The surface that this nanobody covered on quinol monooxygenase YgiN, from Thermoactinomycetaceae, was an exposed stretch of β-strand and the end of the helix leading into it. Every structure here was modelled, and each gain, loss or lack of change was estimated by computation rather than measured.

Target sequence: MNTHFGMYVKFTSHKGKRDLLVKELLTAAKNLQSIEGCLLYIINSSSSDENTVWVTEVWESPEAHKASLLLEESKAAIERAKNLIISVESIELSTIGGKGL

Starting nanobody: EVQLVESGGGLVQPGGSLRLSCAASGFTFRLYAMAWFRQAPGKEREFVAESKTPRRIKYGASVVGRFTMSRDDSKNTVYLQMNSLRAEDTAVYYCAAGEIGGDSNDPDYWGQGTLVTVSS

Co-folded model of the target and the binder:
């Protein structure tokens, strides 16, 4: 029985770097369109904190998410982004369903 | 008496992996955020990772994508799986504990540390 693997991911950017981080995340989202195991990848800027970006993710499984992080494109994107961010925090969820899925 | 005891440090080549463990005692484990910090010679202590719950985990930018933290509340133990190690990861790694809701950068309790050396 497969459950969908959901995540809320909080990126905290360095001051003044949020727009650049959003550009990198949008590039990552475009690259994920060819990745069958990624069901949803939505980038959201926080309306109340100018240094926060939230990403809503849904994956077929934790394994699909883990495999995506091993791709050379993903590793390169992380290296480009590391100077833009202070930290990354995630909350793991079991995705049951909903509009857009 | 609160104790945090790290283990698993050692010498590893660049690109290699290590797994650190921290056994905790002397407090109600599930009420505490558990964290890893590191301090390289001549540098300030750096936040590495924090687990508030088994499913709420935070990483510092320098380790995201390479390190994975986990916690086992049934064993009062946290782990740090360190992959793709680099020379810059060489440091003493400290396990730390702070009450959930407190400042992530100011834990209440610290372990003695375990040395990780990444060298070819």
């Amino acid at each position: 029985m497969n459950t969908h693997f959901g995540m809320y991911v909080k990126f905290t950017s360095h001051k003044g770097k949020r727009d650049l981080l959003v550009k990198e995340l949008l590039t990552a989202a475009k690259n994920l369109q060819s990745i069958e195991g990624c069901l949803l990848y939505i980038i959201n800027s926080s309306s109340s904190d100018e240094n926060t970006v939230w990403v809503t993710e849904v994956w077929e499984s934790p394994e699909a998410h883990k495999a995506s992080l091993l791709l050379e494109e993903s590793k390169a994107a992380i290296e480009r982004a590391k100077n833009l961010i202070i930290s990354v925090e995630s909350i793991e969820l079991s995705t049951i369903g909903g509009k857009g899925l | 008496e609160v104790q945090l005891v790290e283990s698993g440090g050692g010498l590893v080549q660049p690109g290699g992996s290590l797994r650190l463990s921290c056994a905790a005692s002397g407090f109600t484990f599930r009420l505490y955020a558990m964290a890893w910090f590191r301090q390289a010679p001549g540098k300030e202590r750096e936040f590495v990772a924090e687990s508030k719950t088994p499913r709420r985990i935070k990483y510092g930018a320098s380790v995201v994508g390479r390190f994975t933290m986990s916690r086992d509340d049934s064993k009062n133990t946290v782990y740090l799986q360190m992959n793709s190690l680099r020379a810059e990861d060489t440091a003493v790694y400290y396990c730390a504990a702070g009450e959930i809701g407190g400042d992530s950068n100011d834990p209440d309790y610290w372990g003695q540390g375990t040395l990780v050396t990444v060298s070819s």

Residues are numbered sequentially along each chain, not by an antibody scheme. In the starting model, the binder's CDR2 lay along the target strand, with backbone hydrogen bonds from binder R55, I57 and Y59 to target E92, S90 and V88, respectively. Framework residue A61 extended this pairing to target I86. Between these positions, binder R56 formed a salt bridge with target E89 and leaned on I91, while binder K58 lay against target S87 and E89. At the helix, the binder's framework residues R86 and E88 made salt bridges with target E79 and K82. Each variant was built on the best design so far, called the parent, and compared with it.

K58R underperformed the starting design in silico. The binder's lysine had rested against target S87 and E89, whereas the arginine variant could not be placed on the target with confidence. Arginine keeps the positive charge but ends in a broader, flat group, so charge alone did not seem to be enough here.

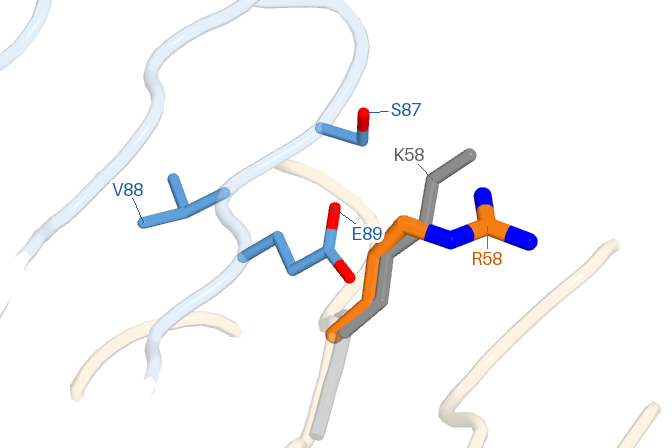
K58R beside target S87, V88 and E89, with the old side chain in gray, the new one in orange and the target's residues in blue. Here and below, any dashes link polar atoms that lie close in one sampled model; the text goes by what most predictions agree on, which may be fewer bonds.

R56K was predicted to be deleterious. The parent's arginine had paired with target E89 and touched I91, and the lysine variant had no reliable bound model. Lysine can also form a salt bridge, so the charge did not account for the loss.

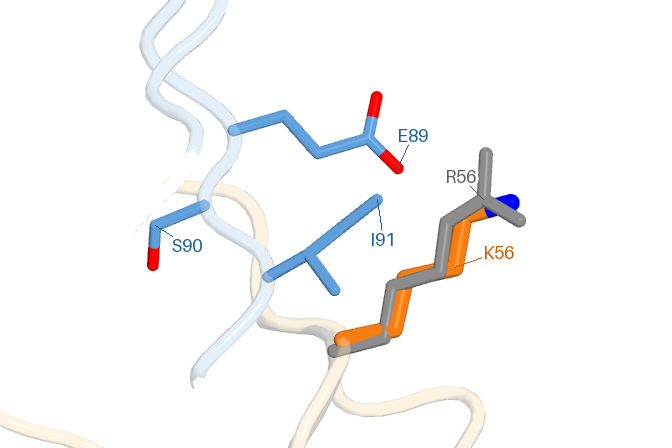
R56K with target E89, S90 and I91.

With K58Y, computed binding went down. A rigid aromatic ring replaced the flexible, positive chain that had lain over target S87 and E89. The ring may have suited that polar, acidic spot poorly, but the model settled on no trustworthy arrangement in which to check this.

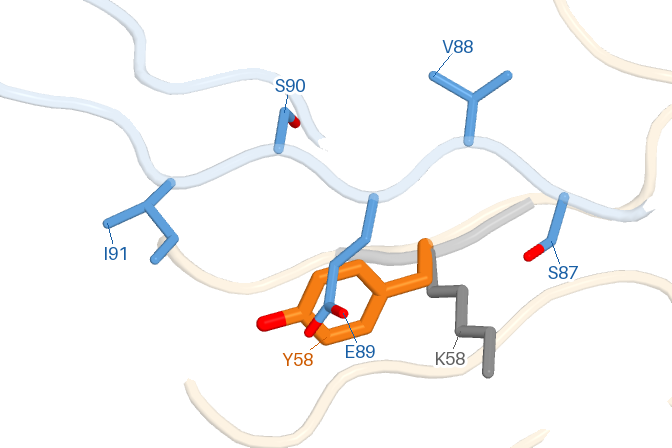
K58Y laid onto the parent's pose, with target residues S87 through I91.

The combination of R55N, R56P and Y59P was less likely to bind, by the model. In the parent, binder positions 55 and 59 had paired with the backbone of target E92 and V88, and R56 had bridged to E89. The variant's placement was uncertain. Proline lacks a backbone NH and fits poorly in paired strands, which offered a plausible reason, although no substitution could be blamed individually. The starting design remained the parent.

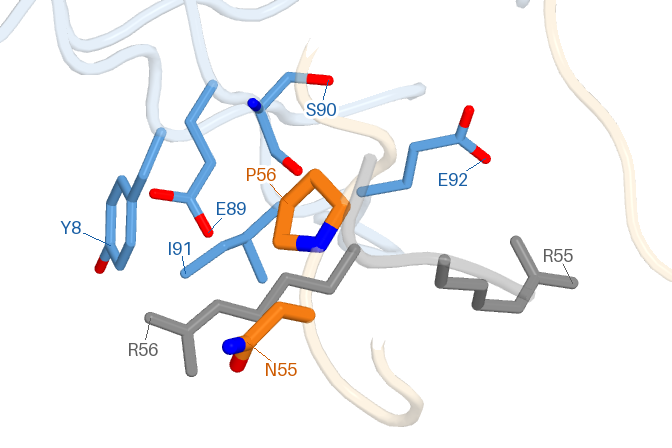
R55N and R56P laid onto the parent's pose, with target Y8 and E89 through E92.

R55D outperformed the parent in silico by a wide margin and was carried forward. The binder's aspartate kept the backbone hydrogen bond to target E92, but where arginine had packed against that glutamate, two negative charges now sat close together. Binder E50 also came near target E89. Such pairs would normally repel, so the contacts did not explain the gain. One possibility was that aspartate favored a CDR2 shape suited to strand pairing.

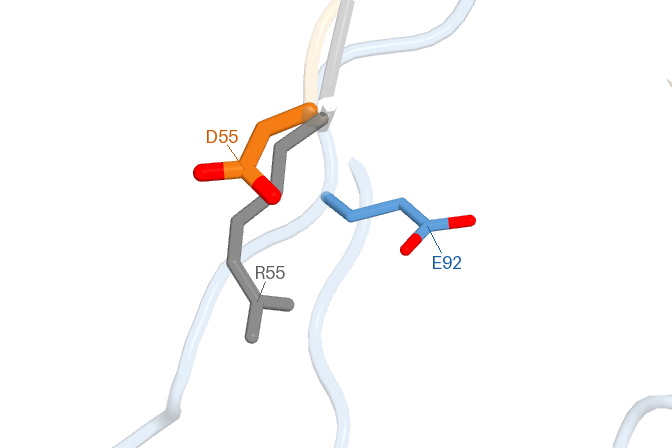
R55D next to target E92.

I57F was predicted to be neutral, and the parent was kept. The backbone bond from binder position 57 to target S90 persisted, and the new ring rested on E92. Meanwhile, binder R56 stopped packing on target E89, and binder E50 no longer sat close to it. The position appeared to have room for a large side chain without benefiting from one.

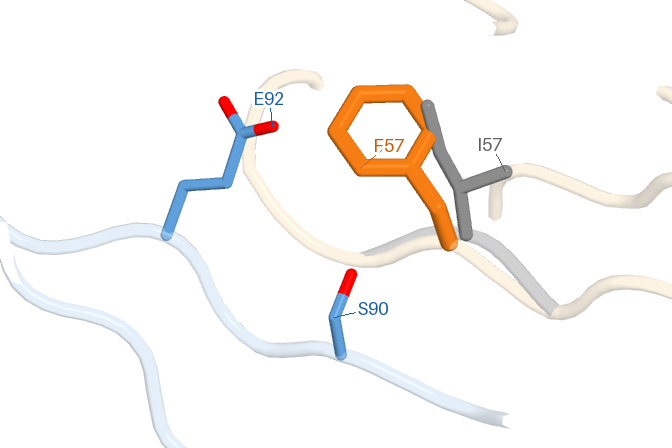
I57F with target S90 and E92.

Computed binding stayed about level with Y59H, which was not adopted. Tyrosine and histidine made the same backbone hydrogen bond to target V88. Because that bond does not involve the side chain, a smaller ring could presumably serve as well.

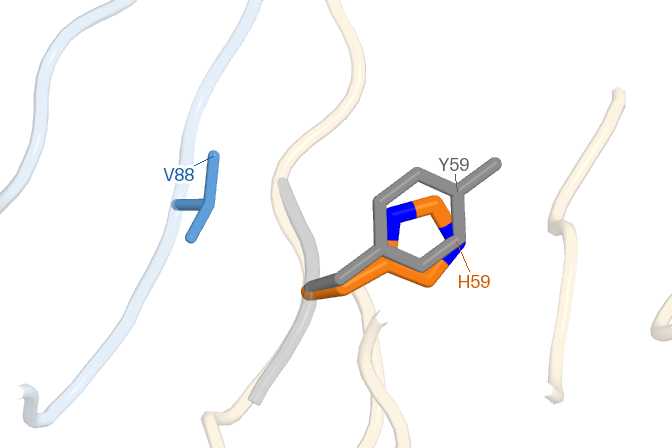
Y59H next to target V88.

D55T was predicted to be strongly harmful. The binder's threonine kept the backbone bond to target E92 and packed against it, removing the pairing of like charges, which looked favorable on paper. Binder R56 lost its packing on target E89, but that had also happened with I57F at no evident cost. Since both arginine and threonine fell far short of aspartate, the preference probably lay in something the contacts did not capture.

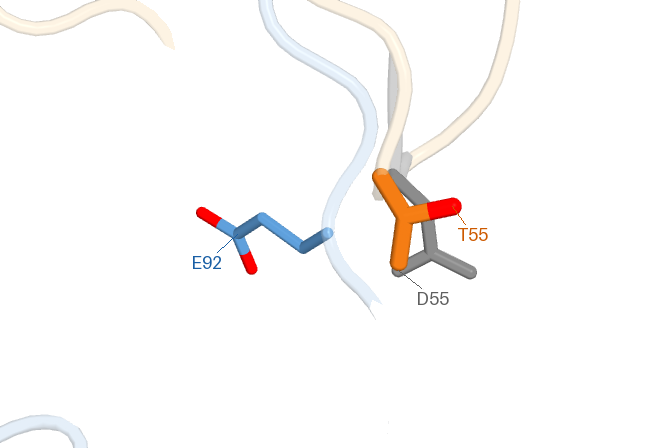
D55T next to target E92.

R56Y was harmless in the prediction but brought no gain, so arginine stayed. The binder's tyrosine replaced the salt bridge to target E89 with a hydrogen bond and still lay against I91, while binder E50 was no longer close to E89. With D55 in place, an uncharged hydrogen-bonding partner for this target glutamate seemed sufficient.

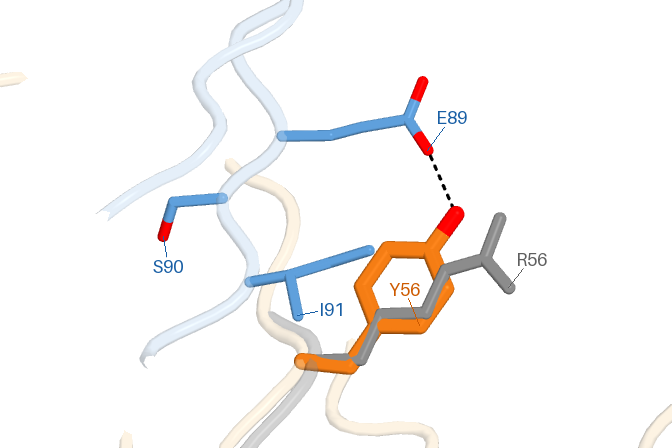
R56Y with target E89, S90 and I91.

Computed binding went up with L31D, and this variant became the parent. Position 31 lies in the binder's CDR1, and neither leucine nor aspartate made a lasting contact with the target. Any benefit was presumably indirect, perhaps through the nanobody's loop conformation or overall charge.

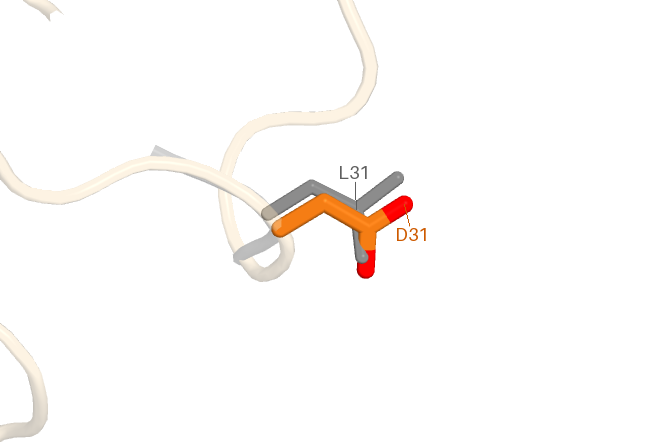
L31D, with no target residue near enough to be drawn.

I57N performed about as well as the parent in silico and was not retained. The binder's asparagine held the same backbone bond to target S90 and added nothing further. Together with I57F, this suggested that the position did not depend on a hydrophobic side chain.

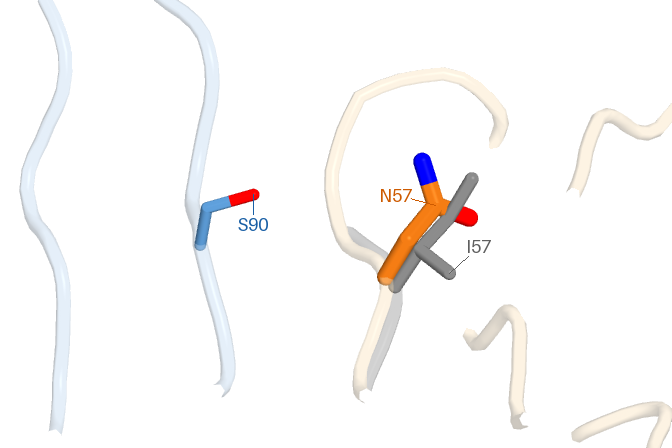
I57N next to target S90.

Together, D55E, R56M and Y59S were predicted to be deleterious. The backbone bonds to target E92 and V88 survived, but binder E55 lacked the packing on E92 that D55 showed in this parent. Binder M56 still touched target I91 while giving up the salt bridge and packing with E89. Leaving that carboxylate without a polar partner at position 56 may have mattered, as may lengthening the aspartate or removing the ring at 59, but the effects could not be separated.

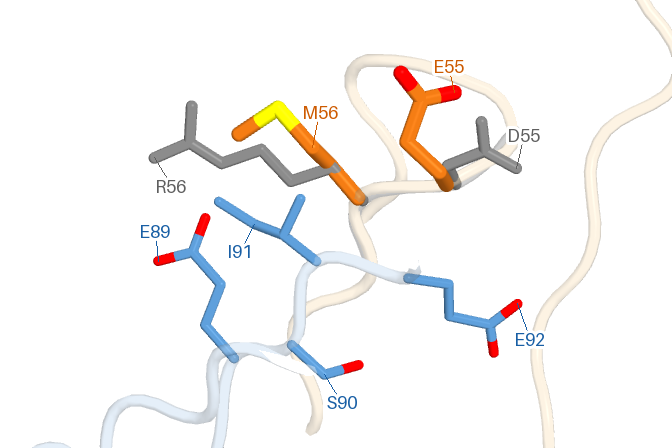
R56M and D55E with target E89, S90, I91 and E92.

A variant carrying R56N, K58R and Y59D underperformed the parent in silico. Binder N56 hydrogen-bonded to target E89 and to the backbone of S90, but lost the salt bridge and the contact with I91. Binder R58 lay against target S87 and E89 as lysine had, D59 kept the backbone bond to V88, and E50 was no longer near E89. K58R was a suspect, having fared poorly alone in the starting design, though the other substitutions could also have contributed.

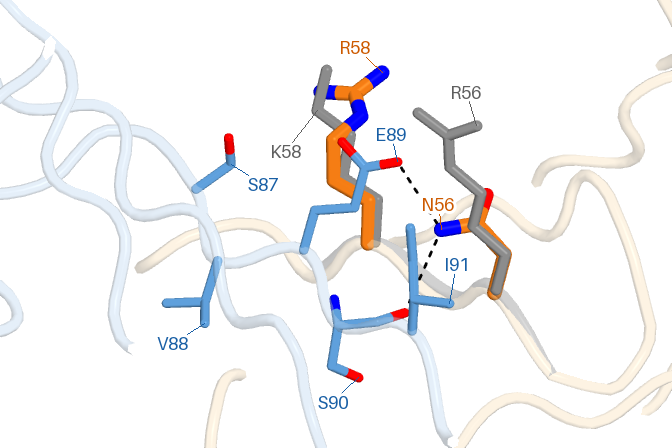
R56N and K58R with target residues S87 through I91.

The combination of R56H, I57T and Y59F was more likely to bind, by the model, and became the parent. Binder H56 hydrogen-bonded to target E89 and packed against it, giving up arginine's salt bridge and its contact with I91. Binder T57 added a side-chain hydrogen bond to target S90 on top of the backbone pairing, while F59 held target V88 as tyrosine had. Threonine favors β-strands and offers a hydroxyl to a neighboring serine, so it may have helped, but the gain could only be credited to the set.

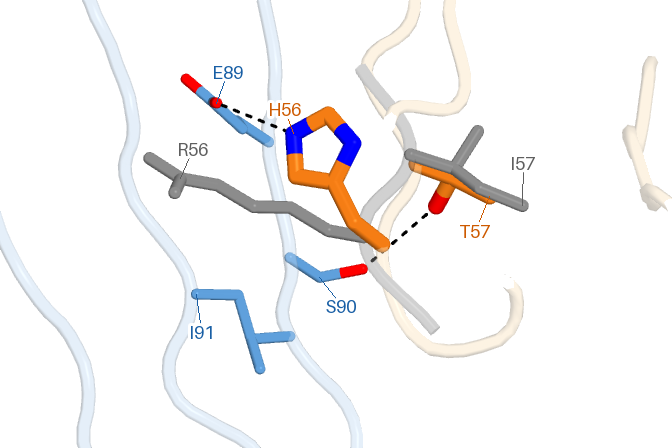
R56H and I57T with target E89, S90 and I91.

Computed binding fell when K52N, T57A and F59Y were introduced together. Binder K52 had only grazed target E89, and asparagine made no persistent contact. Binder A57 kept the backbone bond to target S90 but lost the side-chain one, and Y59 paired with target V88 as before. The result was consistent with a useful role for the threonine hydroxyl, without isolating it.

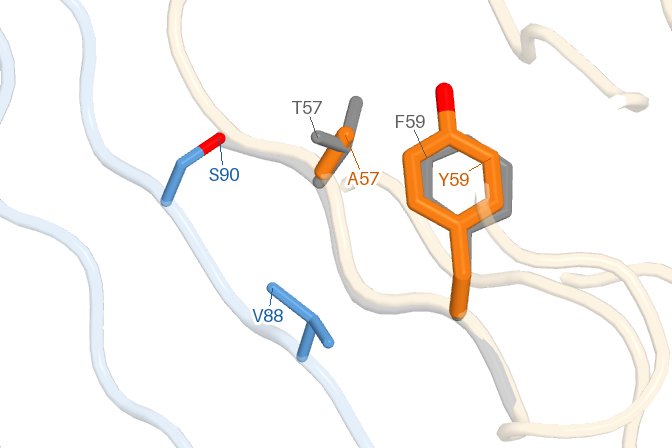
T57A and F59Y with target V88 and S90.

K58G was predicted to be harmful. The binder's lysine had covered target S87 and E89, whereas glycine only brushed V88 and E89. Binder K52 formed a salt bridge with target E89, but H56 lost its packing there. The new bridge apparently did not make up for the lost side-chain contact, and glycine may also have loosened the strand.

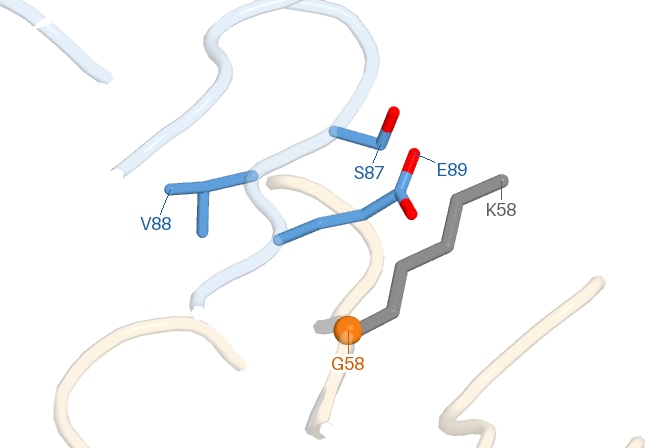
K58G with target S87, V88 and E89.

The best design overall carried L31D, R55D, R56H, I57T and Y59F. It far outperformed the starting nanobody in silico, and its interface was predicted with confidence.

Final nanobody: EVQLVESGGGLVQPGGSLRLSCAASGFTFRDYAMAWFRQAPGKEREFVAESKTPDHTKFGASVVGRFTMSRDDSKNTVYLQMNSLRAEDTAVYYCAAGEIGGDSNDPDYWGQGTLVTVSS

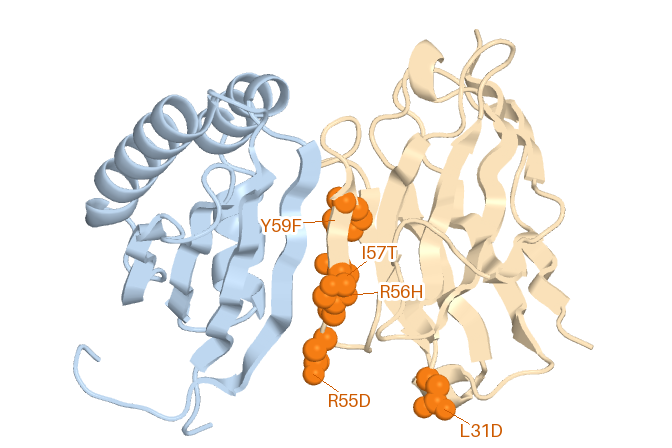
The final complex, with the target in pale blue, the binder in pale orange and the side chains that differ from the start as orange spheres.

Overall, the predictions favored a binder that paired its backbone with the target strand, using positions 55, 57, 59 and 61 against target E92, S90, V88 and I86. The framework completed the interface, with binder A61 on target I85 and I86, binder V64 on target K82 and V88, and binder R86 bridging to target E79.

Among the binder's side chains, the clearest predicted preferences were aspartate at 55, despite the nearby target E92, and lysine at 58, lying over target S87 and E89. Position 56 did best with a sizeable side chain able to hydrogen-bond to target E89, such as histidine, arginine or tyrosine. Position 57 was tolerant, and threonine there added a bond to target S90. Position 59 accepted several aromatic rings, and aspartate at 31 helped without touching the target. The predictions argued against arginine or threonine at 55, lysine at 56, arginine, tyrosine or glycine at 58 and, more tentatively, proline within the paired strand.